Designing a minibinder against a Txe/YoeB family toxin

The target was a Txe/YoeB family toxin from Lactobacillales, the toxic half of a bacterial toxin-antitoxin addiction module. Its site was a patch of strands and neighboring loops, with aromatic side chains bordered by positive charges. The structures here were computed rather than measured, so every effect on binding is a prediction.

Target sequence: MIFENKQDVLQLAPTFVLKQHRSVTKKDVPELIKRGLKDEYDEILEILRRKPTAHVRSNEQLKNYKGLKKAHSMRINGKERVVFTIDKVNQIVWIWSAFGHYNDN

Starting binder, 92 residues: DEEIQDIVQSVFSHASEEAQERQLDLFQRAGQAAESGDVESLKEALEEIKAVAKEENINEESLENALQFLAFDYRKDKNKDAANVFDNILDQ

The binder's fourth helix lay across the site, setting F69 and F72 against the target's H21 and W96, with F69 also reaching target W94. Its first helix met the target's K19, R22 and W94. Each candidate was made from the running best and compared with it.

The first candidate combined F to Q at position 69 with R to Q at position 75, and its predicted interaction with the target was preserved. Q69 still rested on the target's W94 and W96 but no longer on H21, while position 75, in a loop, only grazed the target either way. Binder Q68 gained contact with W96 and binder I7 lost W94. These shifts may have balanced out, and neither mutation was kept.

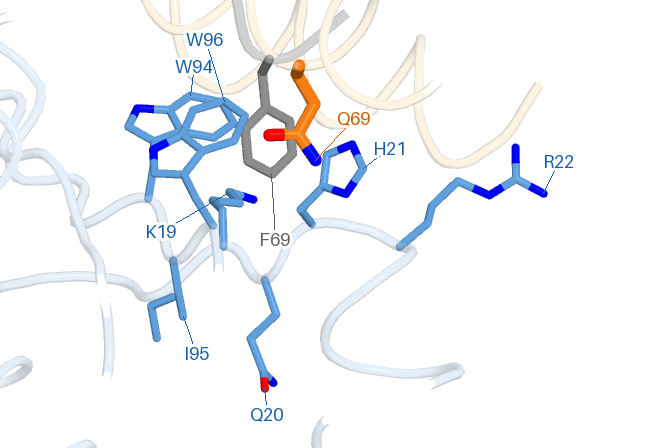
F to Q at position 69 near target H21, W94 and W96, with the old side chain gray, the new one orange and target residues blue. Here and below, any dashes link polar atoms that lie close in one sampled model; the discussion ignores those that don't recur across predictions.

Next came F to Y at position 69, and there was reason to expect stronger binding. Tyrosine kept the ring's contacts with the target's H21, W94 and W96, and its backbone now hydrogen-bonded to H21. Binder Q68 also settled against W96. A ring with a polar tip plausibly suited this border between aromatic and charged residues. This became the running best.

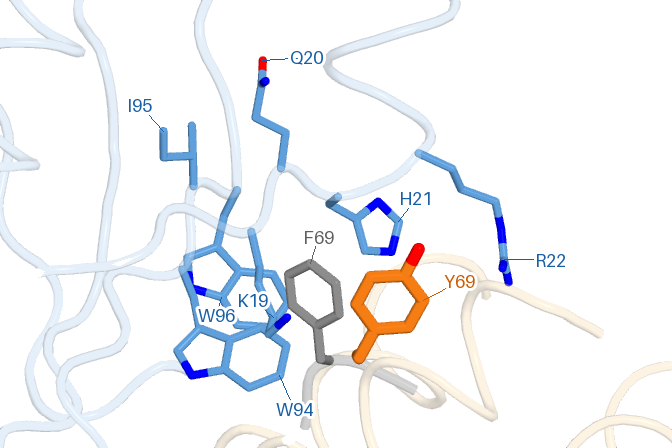
F to Y at position 69, beside target H21, R22, W94 and W96.

Following F to Y at position 72, the modeled complex was about equally stable. F72 had nestled among the target's H21, Y65, K66, L68 and W96. Tyrosine held on to only H21 and W96 but added a hydrogen bond to the W96 backbone, which perhaps repaid the lost packing. F72 stayed.

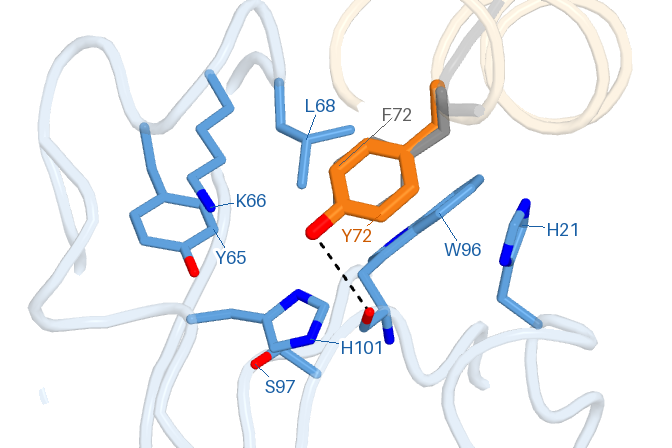
F to Y at position 72, among target H21, Y65, K66, L68 and W96.

With R to H at position 75, predicted binding held steady. In the running best, arginine hydrogen-bonded to the backbone of target K66, whereas histidine leaned against that residue. The exchange seemed an even one and was not adopted.

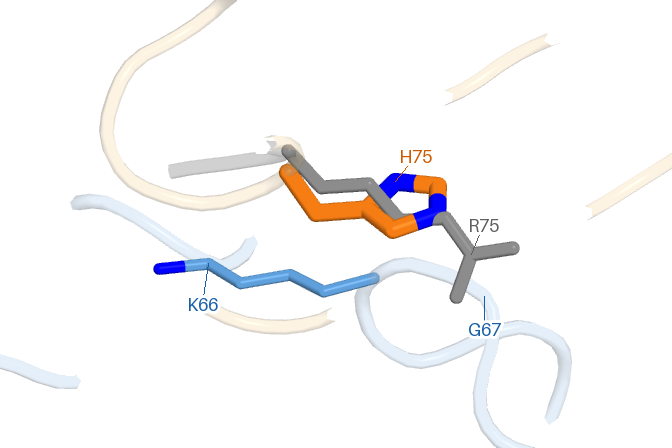
R to H at position 75, near target K66 and G67.

The mutation G to D at position 31 was classed as enhancing predicted affinity. This glycine in the second helix had made no lasting contact, but aspartate formed a salt bridge with target R22. Binder E3 and Y69 also came to lie against R22. The new negative charge probably helped hold that long, flexible side chain in place, and the candidate became the running best.

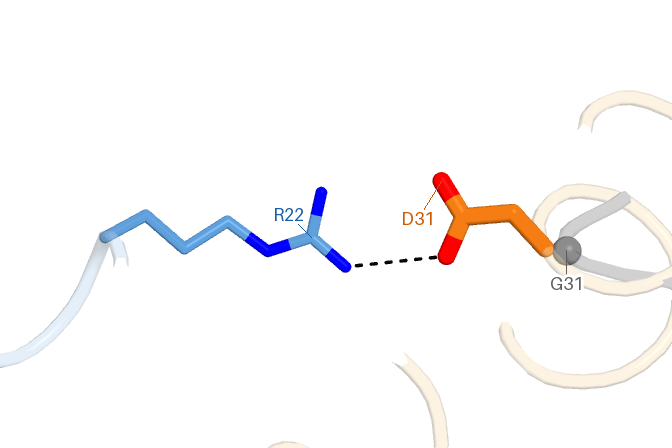
G to D at position 31, with target R22.

In the candidate with D to E at position 25, the computed interaction was essentially unchanged. Although also in the second helix, neither acid made steady contact with the target, so the extra length apparently had nothing to reach. D25 remained.

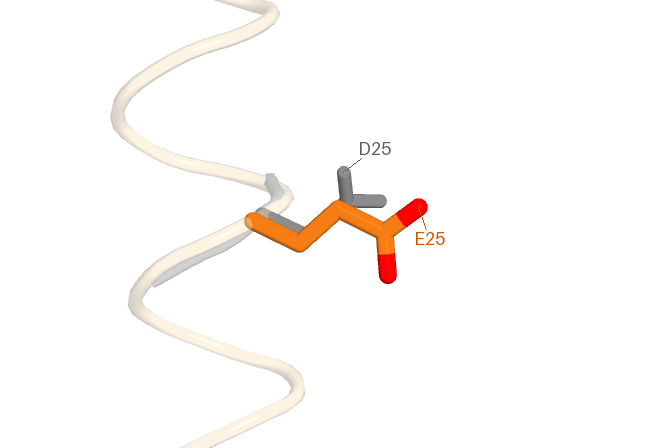
D to E at position 25, with no target residue close enough to draw.

Changing L to I at position 24 was expected to make binding neither stronger nor weaker. Both hydrophobic side chains stayed clear of the target, consistent with a position outside the interface. L24 was retained.

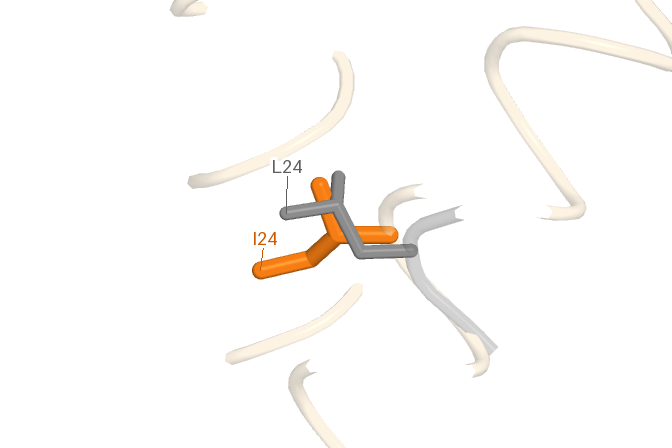
L to I at position 24, with no target residue near enough to show.

After D to E at position 31, the complex was predicted to be about as stable as before. Glutamate made the same salt bridge with target R22, suggesting that the charge mattered more than the exact reach. The running best kept D31.

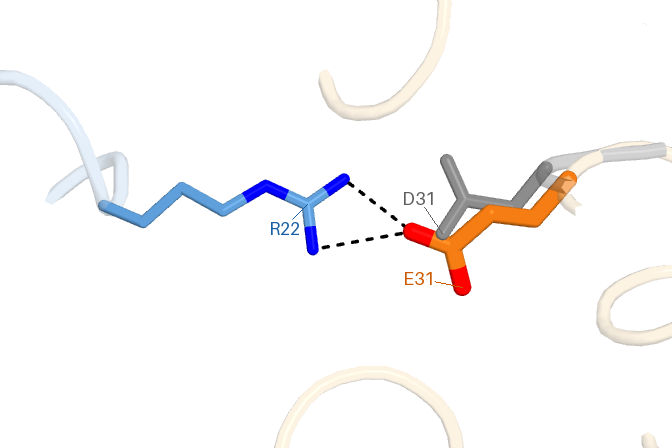
D to E at position 31, with target R22.

With F to D at position 72, predicted binding deteriorated sharply. The candidate could not be placed on the target with confidence, so its contacts were unknown. A small, charged side chain would likely fill the ring's space poorly and be costly to strip of water. It was discarded.

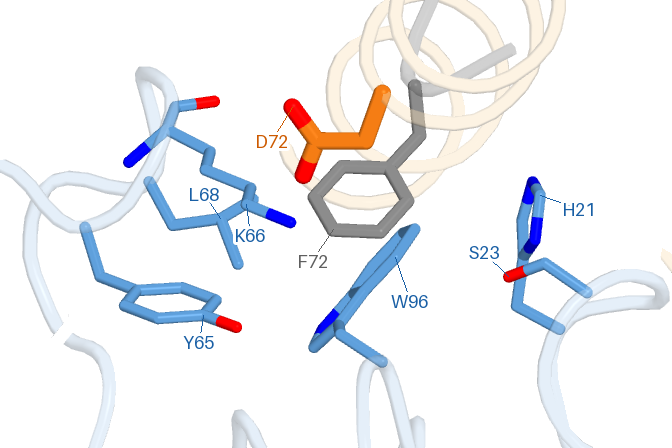
F to D at position 72, with the variant laid onto the earlier design's pose near target H21, Y65, L68 and W96.

The pairing of V to M at position 11 with F to I at position 72 greatly reduced predicted affinity. In the first helix, M11 lost valine's contact with target W94. I72 touched H21 and W96 but missed the target's Y65, K66 and L68. Salt bridges from binder E3 to R22 and E61 to K70 disappeared, as did the hydrogen bond from binder N65 to T85. Losing the ring was a plausible cause, but the two mutations could not be separated, and both were dropped.

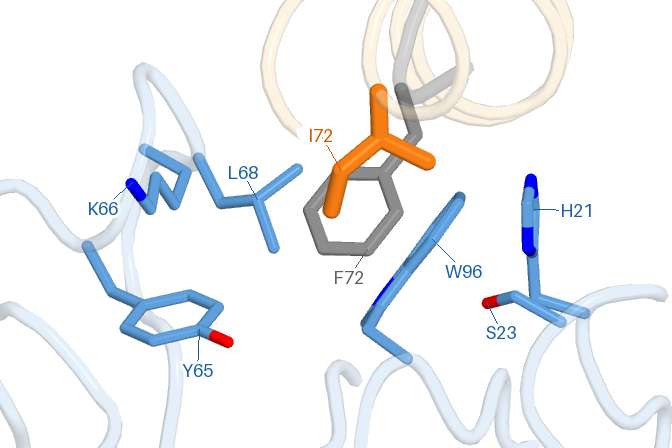
F to I at position 72, among target H21, Y65, K66, L68 and W96.

In the candidate reverting Y to F at position 69, the modeled interaction was greatly weakened. By this stage, Y69 lay against target R22 and hydrogen-bonded to its backbone, presumably through the hydroxyl. Phenylalanine lost those contacts and the bond to H21, although it kept the aromatic packing and picked up target K19 and Q20. The salt bridge from binder D31 to R22 vanished too, suggesting that Y69 and D31 held the arginine together. Y69 stayed.

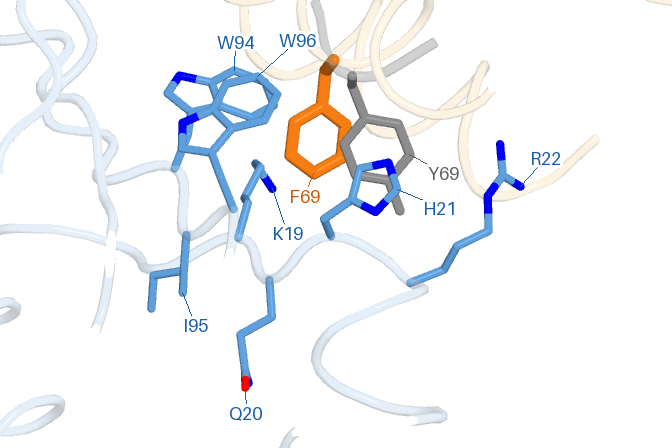
Y to F at position 69, beside target K19, Q20, H21, R22, W94 and W96.

For E to A at position 3, there was reason to expect little change in binding. Alanine gave up both the packing and the salt bridge that glutamate had made with target R22. With binder D31 and D73 already pairing with that arginine, an acid near the chain's start was probably dispensable. The mutation was not kept.

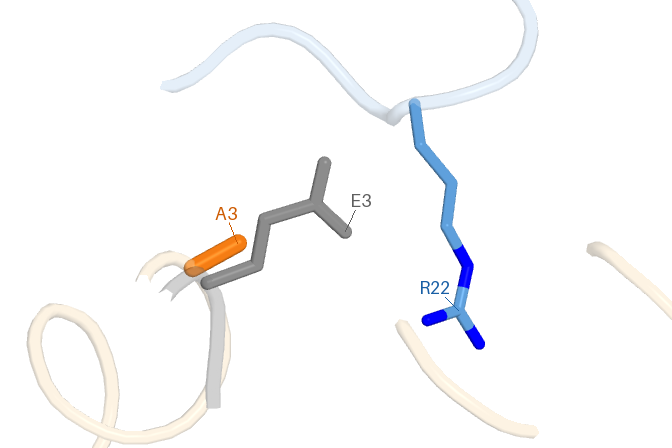
E to A at position 3, near target R22.

Following F to N at position 72, the computed complex was much less stable. Asparagine contacted only the target's H21 and W96, and binder Y69 lost its hold on R22. Tyrosine here had been tolerated with the same packing partners, so its large ring, its added hydrogen bond or both may have made the difference. As asparagine is neutral, charge alone was unlikely to explain this position's sensitivity. F72 remained.

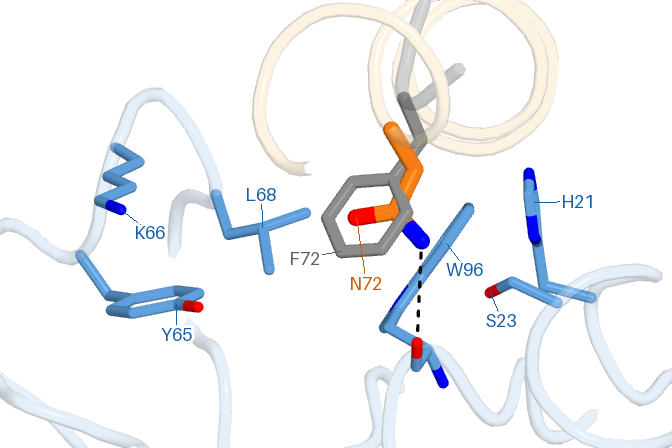
F to N at position 72, among target H21, Y65, K66, L68 and W96.

With N to Q at position 65 and R to H at position 75 together, predicted binding improved over the running best. Q65, in the fourth helix, kept asparagine's hydrogen bond to target T85 and its packing on W94, and the longer side chain also bonded to the backbone of target I86. H75 again leaned on K66, while binder E3 lost R22 and V11 lost W94. Since H75 alone had been neutral, Q65 was the likelier source of the gain, though it was never tested alone. Both mutations were carried forward.

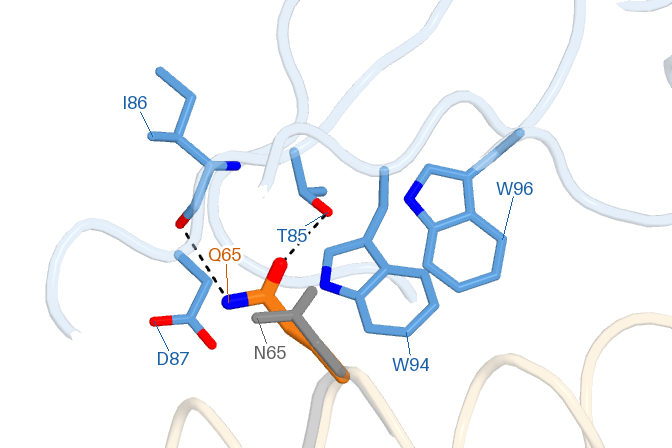
N to Q at position 65, near target T85, I86, D87 and W94.

The mutation D to H at position 73 was predicted to reduce affinity severely. Aspartate, in the fourth helix, had formed a salt bridge with target R22, whereas histidine merely brushed H21 and R22. A new hydrogen bond from binder Q65 to target W94 evidently did not compensate. Unlike E3, this acid appeared to be an important partner for the arginine, and it stayed.

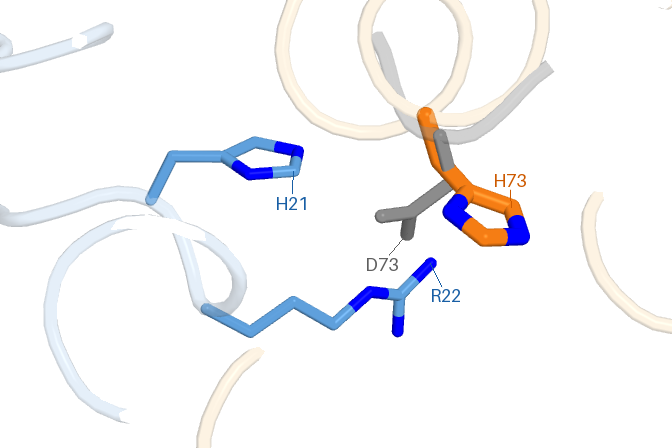
D to H at position 73, near target H21 and R22.

In the candidate combining S to D at position 10 with A to Y at position 66, the predicted interaction was much weaker. D10 replaced serine's hydrogen bond to target K19 with a salt bridge, but binder D6 lost its own bridge to that lysine. Binder A66 had just grazed target W94, and tyrosine found no steady contact. Binder Q65 lost its bond to T85, although binder K76 gained a salt bridge to target D28 and E3 returned to R22. The acids may have competed, or the bulky tyrosine may have disturbed the fourth helix, but neither mutation could be singled out. Both were rejected.

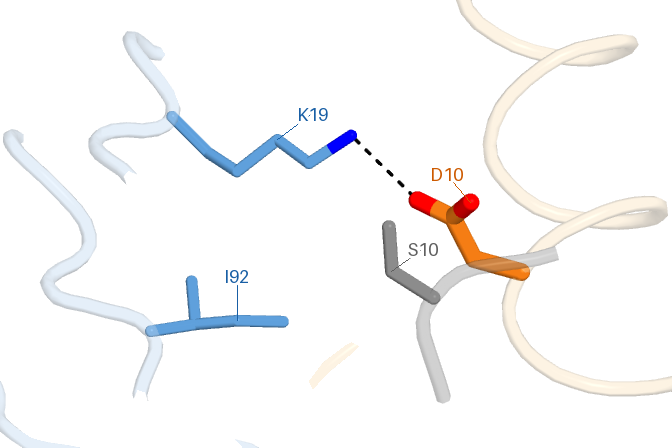
S to D at position 10, near target K19 and I92.

The best design overall carried G to D at position 31, N to Q at position 65, F to Y at position 69 and R to H at position 75. It was predicted to bind far better than the start, with a confidently modeled interface.

Final sequence: DEEIQDIVQSVFSHASEEAQERQLDLFQRADQAAESGDVESLKEALEEIKAVAKEENINEESLEQALQYLAFDYHKDKNKDAANVFDNILDQ

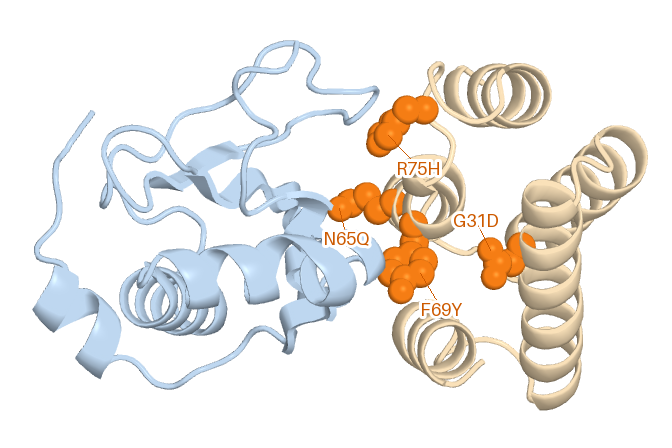
The final complex, with the target pale blue, the binder pale orange and side chains that differ from the start as orange spheres.

For this target, the predictions favored an interface carried by the binder's fourth helix. Position 72 called for an aromatic ring, F or Y, against the target's H21 and W96. Position 69 favored tyrosine, packing on H21 and W94 while engaging R22, with acids at 73 and 31 (D or E at the latter) to pair with that arginine. Glutamine at 65, tested alongside H75, suited the target strand at T85 and I86. Around this core, binder D6 and S10 met K19, E61 and E64 met K70 and K69, and S62 bonded to D87 and N90, while positions 3, 24, 25 and 75 tolerated the changes tried. The predictions argued against small polar or charged residues at 72, removing the hydroxyl at 69, losing the acid at 73, and the combinations of M11 with I72 and D10 with Y66.